# A helical minibinder against a GON domain-containing protein

The surface that this binder covered on its target, a GON domain-containing protein, was made of short helices and the loops beside them, with a mix of hydrophobic and polar side chains.

Target sequence: MEEMMGYCGYNCHLCAARSEDPGIRQKLVEGWRKYFGHENYTAENVQCDGCLNDGNIADKQCKARPCAKEKGVKSCVLCDEFPCKKVGHLLATREGMLLFCLPRTLSITEEEYNLCMRQFESMPNLIKVLKENGKAPTW

The 65-residue starting binder: MSERSLRALVDYIRYFGAAIREKEGDSEEDAERYGEALASEFLRLVEEEGLTLEEAFIAAFNKFN

The two are predicted to dock like this:
Amino acid sequence: MEEMMGYCGYNCHLCAARSEDPGIRQKLVEGWRKYFGHENYTAENVQCDGCLNDGNIADKQCKARPCAKEKGVKSCVLCDEFPCKKVGHLLATREGMLLFCLPRTLSITEEEYNLCMRQFESMPNLIKVLKENGKAPTW
Amino acid sequence: MSERSLRALVDYIRYFGAAIREKEGDSEEDAERYGEALASEFLRLVEEEGLTLEEAFIAAFNKFN
Repeated sequence: MEEMMGYCGYNCHLCAARSEDPGIRQKLVEGWRKYFGHENYTAENVQCDGCLNDGNIADKQCKARPCAKEKGVKSCVLCDEFPCKKVGHLLATREGMLLFCLPRTLSITEEEYNLCMRQFESMPNLIKVLKENGKAPTW
Repeated sequence: MSERSLRALVDYIRYFGAAIREKEGDSEEDAERYGEALASEFLRLVEEEGLTLEEAFIAAFNKFN
């Protein structure tokens, strides 16, 4: 299994939006509707090739990816302005994501979490990038 | 939970809360104010009132929504 970390630290290699199986992508969009209120995704439009690749991107409104590409940074955590408004909402932990699900549901199963949200656990990856570059978190 | 982990969570709440409000049509300034208020109340409830993370988030969310 090849790791594929997005600019914001997302685990793109784990993301169901990259699945070639539209049935798996359909379950993803149903989960995003249930837990985040996202109403406009379909199995077709959610298809994503990963942020580091040229191709389709599930989040058409992402500001972090184009900024990181323009600045030429491999990861947002290496930018002098980190953390910023463009990426701050993507600096997710498991705990943070579960908290924001509460207004819509009191619980999420492990299976649903792994299908719909695990790929968003960016903070451990960003900390790893800092350590690989001889740095420590400033937060 | 470590102090750094809690701080990271509080920062996430601040940024994500602001992003939600901005997408719902709030001005950037109002969205940022909301995110800061939500995160600050969440942290206060955890540290000063001893609530669990879930209790603190629900209470902070209800206070500002």

The site ran mainly from Pro83 to Pro103 of the target. Binder helix 1 lay along it, helix 3 covered the Pro103 end, and helix 2 touched Lys85 and Leu99. All structures and binding outcomes here were estimated by computation, and none was measured. Each mutant was compared with the parent sequence, meaning the best design up to that point, and a change was carried forward only where stated.

## Around target Leu99 and Leu102

F42R replaced a phenylalanine in binder helix 2 that rested against target Leu99. Predicted binding was reduced. Arg42 made no lasting contact and the binder shifted, separating its Leu9 from target Leu99 and its Tyr12 from target Gly96 and Phe100, although other contacts formed. The ring probably helped seat this hydrophobic cluster.

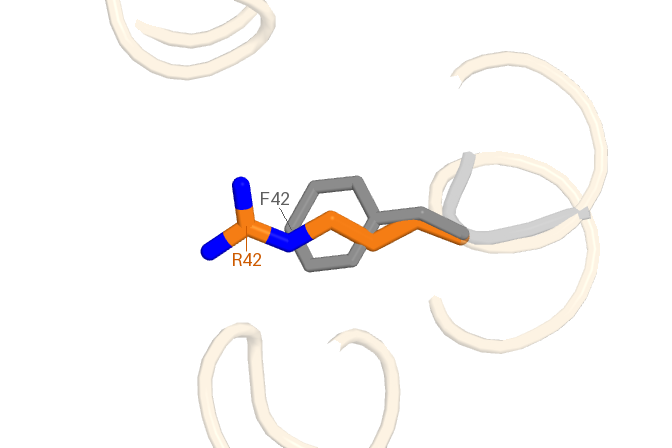
F42R, with the old binder overlaid on the new pose, the old side chain gray and the new one orange; target residues, blue in close-ups, are too distant to appear here. Only one of the repeated predictions is pictured each time, with dashes for its possible hydrogen bonds; the discussion ignores those that don't recur across predictions.

In binder helix 3, Glu54 lay against target Leu102, and E54W exchanged it for tryptophan. This greatly reduced predicted binding. The binder could not be placed with confidence, so there were no reliable contacts to interpret. A bulky, largely nonpolar ring may have suited the position poorly.

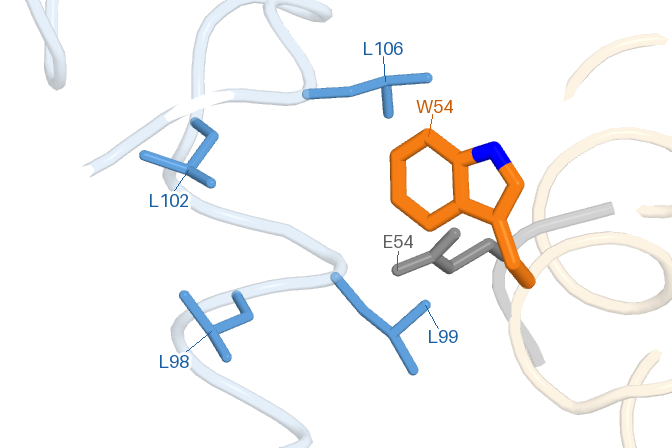
E54W, shown with target Leu98, Leu99, Leu102 and Leu106.

E54H put histidine in place of the same glutamate beside target Leu102. Predicted binding was essentially unchanged. His54 kept that contact, suggesting that another polar side chain could serve and that the negative charge was dispensable.

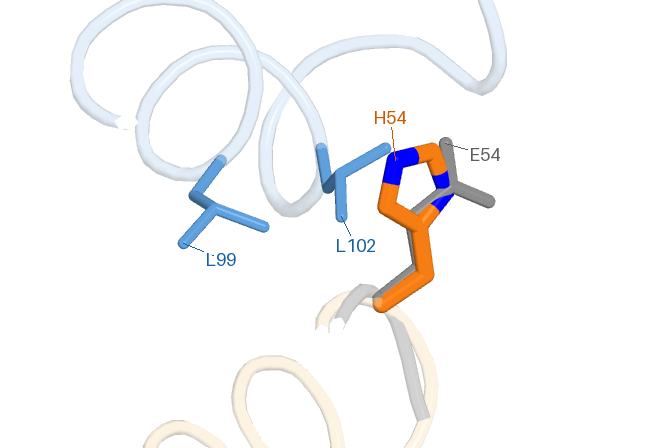
E54H beside target Leu99 and Leu102.

On binder helix 1, L9Q turned a leucine touching target Leu99 into glutamine. The mutant had reduced predicted binding. Gln9 only grazed target Thr93, Glu95, Gly96 and Leu99. Glutamine is close to leucine in size, but its amide favors water or hydrogen-bond partners, which likely made it a poor neighbor for a hydrocarbon side chain.

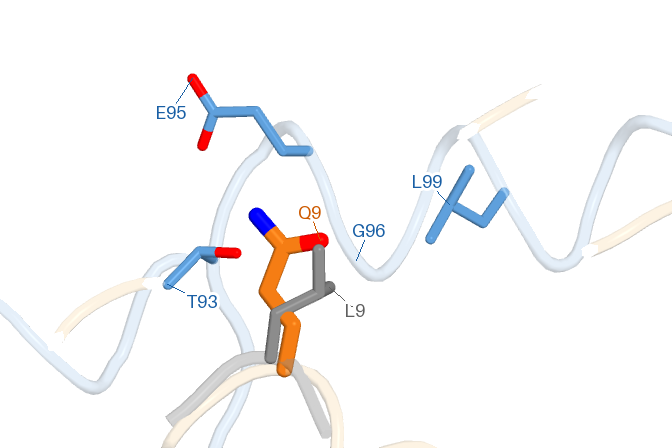
L9Q with target Thr93, Glu95, Gly96 and Leu99.

F57V shortened a residue of binder helix 3 that spanned target Leu99, Phe100 and Pro103. Predicted binding was reduced. Val57 no longer reached Pro103, and binder Ile20, Phe42 and Phe61 also lost their target contacts. Valine was apparently too small to support the surrounding packing.

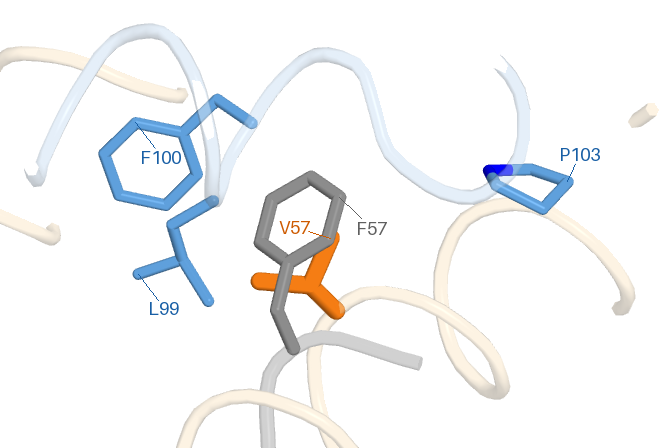
F57V facing target Leu99, Phe100 and Pro103.

## Along binder helix 1

Binder Gly17 made only glancing contact with target Phe100, and G17R gave it a long, charged side chain. Predicted binding was sharply reduced, and no reliable arrangement of the complex emerged. Glycine often sits where surfaces approach closely, so arginine may have had no room.

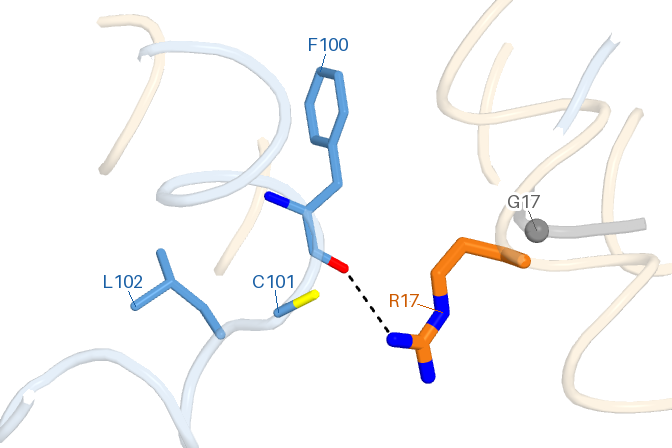
G17R near target Phe100, Cys101 and Leu102.

A8Y enlarged a binder alanine that just brushed target Trp139. The change reduced predicted binding. Yet Tyr8 hydrogen-bonded to the backbone of target Leu91 and Thr93 and leaned on Met123, while binder Phe16 traded target His89 for Phe36. These contacts did not explain the result, a reminder that added interactions need not help.

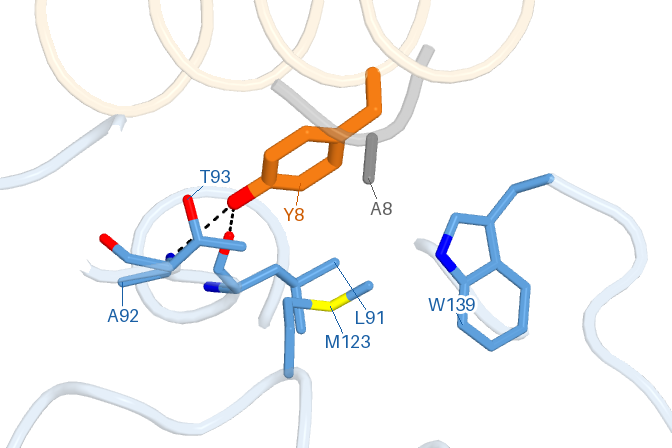
A8Y among target Leu91, Ala92, Thr93, Met123 and Trp139.

Y15I replaced a binder tyrosine that hydrogen-bonded to the backbone of target Pro83 and lay across Cys84, Lys85, Gly88 and His89. Predicted binding was reduced. Ile15 touched only target Gly88 and Leu91, so the short, branched side chain probably suffered from failing to reach the Pro83 loop.

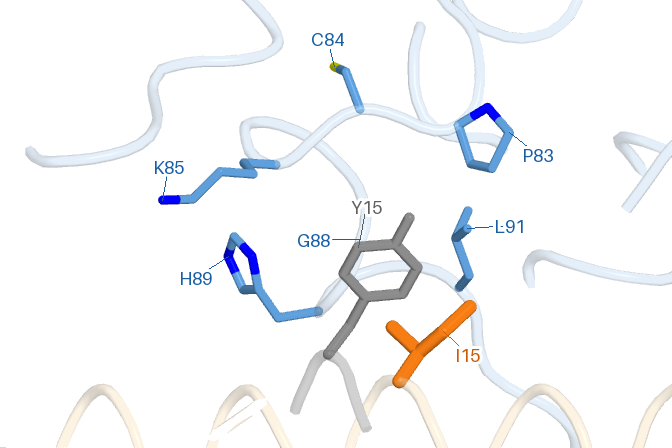
Y15I with target Pro83, Cys84, Lys85, Gly88, His89 and Leu91.

## Binder helix 3 and the Pro103 end of the site

F57M substituted methionine for the binder ring covering target Leu99, Phe100 and Pro103. This left predicted binding about the same. Unlike valine, Met57 retained each of those contacts, which suggested that hydrophobic reach mattered more here than aromaticity.

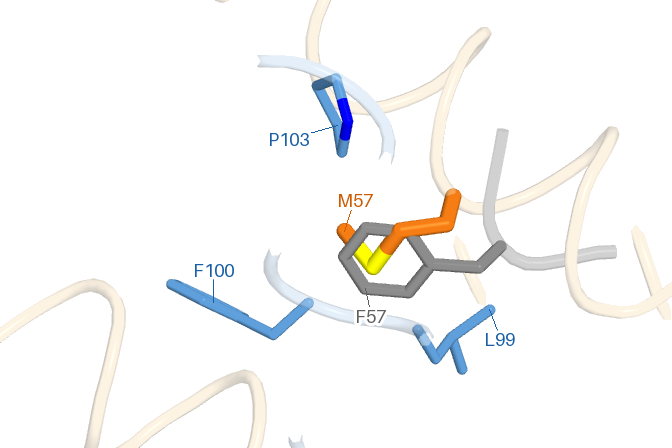
F57M alongside target Leu99, Phe100 and Pro103.

One helical turn along, binder Phe61 touched target Pro103, and F61W made it a tryptophan. Predicted binding was greatly improved. Trp61 covered target Phe100 as well as Pro103, and binder Arg4, Tyr12 and Phe16 picked up target Pro137, Met97 and Phe36, respectively. The broader indole ring likely filled this hydrophobic patch more completely. This mutant became the parent sequence.

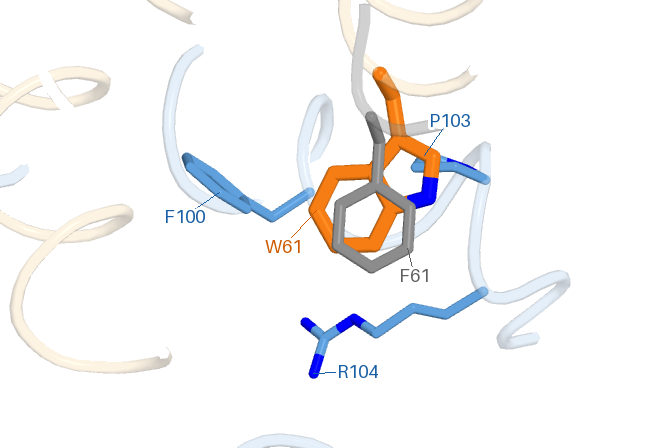
F61W with target Phe100, Pro103 and Arg104.

With Trp61 in place, E54L swapped the binder glutamate next to target Leu102 for leucine. A large reduction in predicted binding followed. Leu54 still touched Leu102, so the contacts offered no explanation. Taken with the tryptophan and histidine mutants of the earlier parent sequence, this suggested a preference for polarity despite the hydrophobic neighbor.

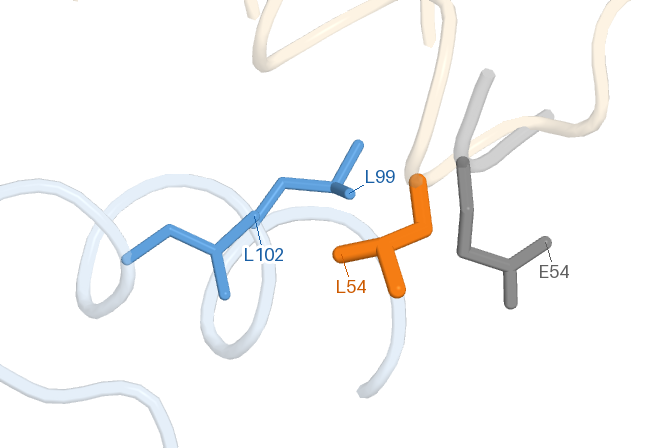
E54L next to target Leu99 and Leu102.

## The target loops facing helix 1

E22K reversed the charge of binder Glu22, which formed a salt bridge with target Lys85. Predicted binding was reduced. Lys22 found no stable partner on the target, and the likely cost was an attraction replaced by repulsion between positive charges.

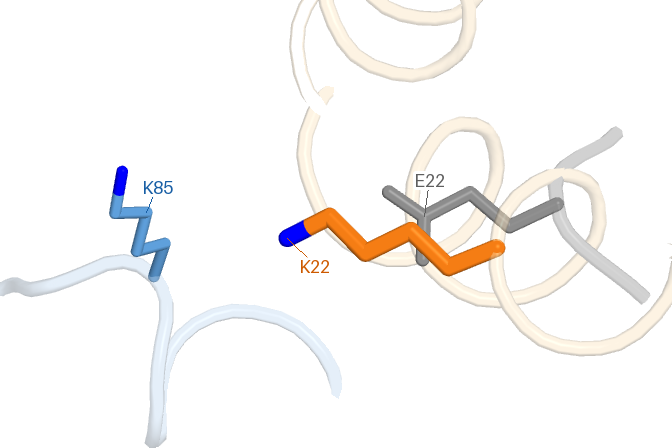
E22K and target Lys85.

Binder Tyr12 nestled among target His89, Leu91, Ala92, Gly96, Met97 and Phe100 before Y12T made it a threonine. Predicted binding was strongly reduced. Thr12 gained a hydrogen bond to the Leu91 backbone but stayed against only Leu91, Ala92 and Phe100, and binder Trp61 lost target Phe100. The new bond seemingly could not repay the loss of a broad ring surface.

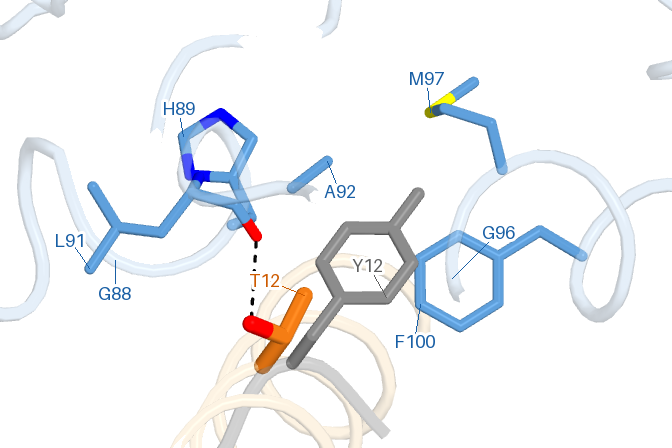
Y12T amid target His89, Leu91, Ala92, Gly96, Met97 and Phe100.

D11L placed leucine at binder Asp11, which had no persistent contact with the target. The change improved predicted binding. Leu11 settled against target Pro83 and Trp139, and binder Ala8 and Ile58 gained target Met123 and Pro103, respectively, though binder Tyr15 lost target His89. Leucine probably buried nonpolar ring surfaces that a water-loving aspartate had left exposed. The parent sequence now carried F61W+D11L.

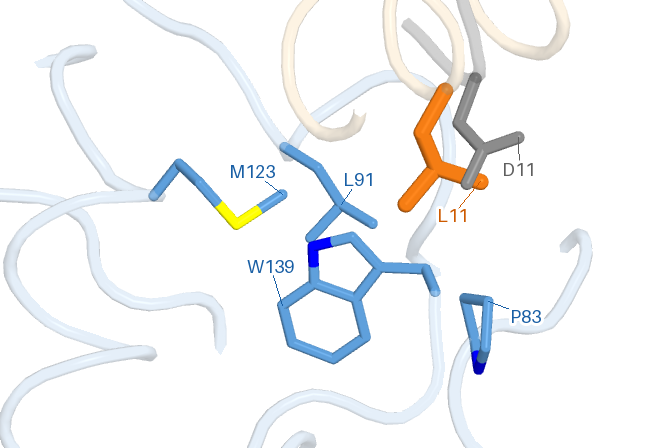
D11L with target Pro83, Leu91, Met123 and Trp139.

## Across the site, from Pro83 to Pro103

F16K introduced lysine where binder Phe16 met target Phe100. Predicted binding stayed roughly level. Lys16 still lay against Phe100, perhaps using its hydrocarbon stem while its charged tip remained in water.

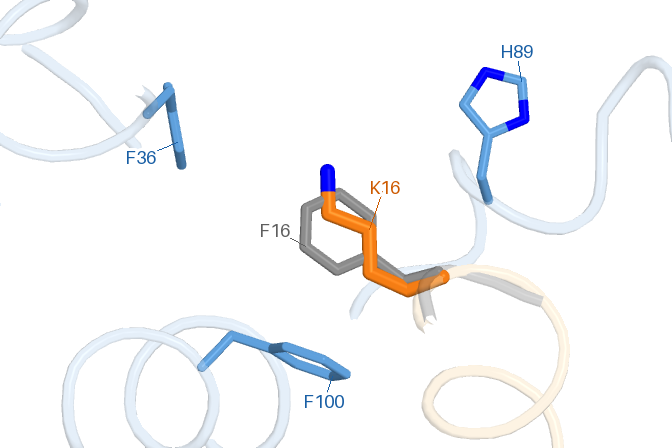
F16K near target Phe36, His89 and Phe100.

Y15M changed the binder tyrosine that now touched target Pro83, Cys84, Lys85 and Gly88 and still hydrogen-bonded to the Pro83 backbone. There was no appreciable change in predicted binding. Met15 lost the hydrogen bond and Lys85 but, unlike isoleucine, reached Pro83 and Cys84. Reaching the loop therefore seemed more important than bonding to it, although the two mutants had different parent sequences.

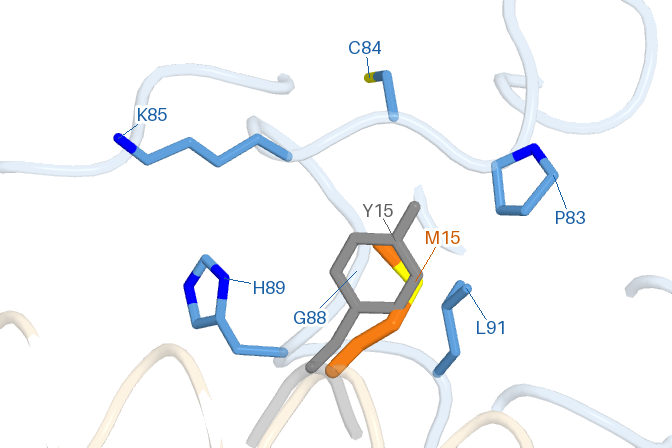
Y15M beside target Pro83, Cys84, Lys85 and Gly88.

In binder helix 3, I58M replaced an isoleucine resting on target Leu102 and Pro103. Predicted binding was effectively unchanged. Met58 kept the same partners, so either hydrophobic shape appeared to fit.

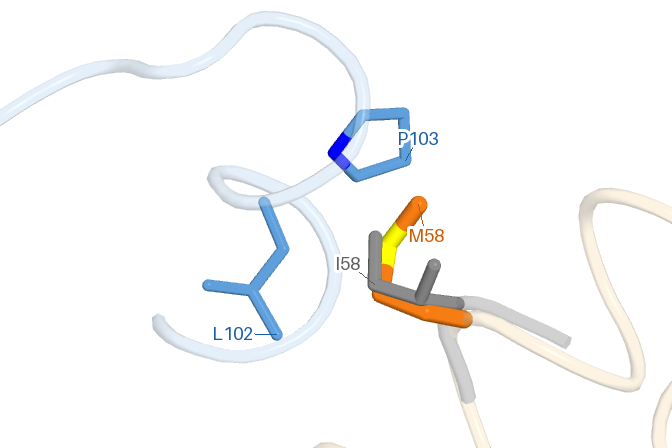
I58M facing target Leu102 and Pro103.

## The whole interface

The best design overall was F61W+D11L, which had a confidently modelled interface and greatly improved predicted binding relative to the start.

Its sequence: MSERSLRALVLYIRYFGAAIREKEGDSEEDAERYGEALASEFLRLVEEEGLTLEEAFIAAWNKFN

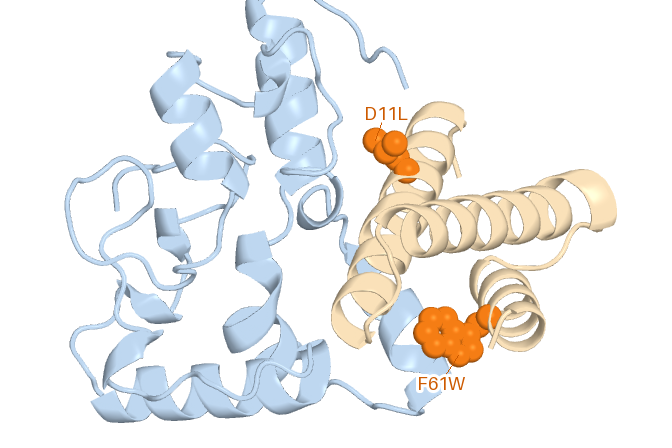
The final complex, with the target pale blue, the binder pale orange and the changed side chains, Leu11 and Trp61, as orange spheres.

The predictions favored broad hydrophobic cover of target Leu99, Phe100 and Pro103. On the binder, this meant tryptophan at 61, phenylalanine or methionine at 57, and support from Leu9 and Phe42, with the large ring of Tyr12 spanning the target from Leu91 to Phe100. Toward the target's Pro83 loop, they favored a binder with leucine at 11, a long side chain such as tyrosine or methionine at 15, and glutamate at 22 to pair with target Lys85. Binder position 54 did best with polar glutamate or histidine, while 16 tolerated lysine and 58 methionine.

The binder changes that the predictions argued against were smaller side chains at 12, 15 or 57 that fell short of their partners, polar or charged replacements at 9 and 42, a positive charge at 22, leucine or tryptophan at 54, and bulky residues in place of Ala8 or Gly17.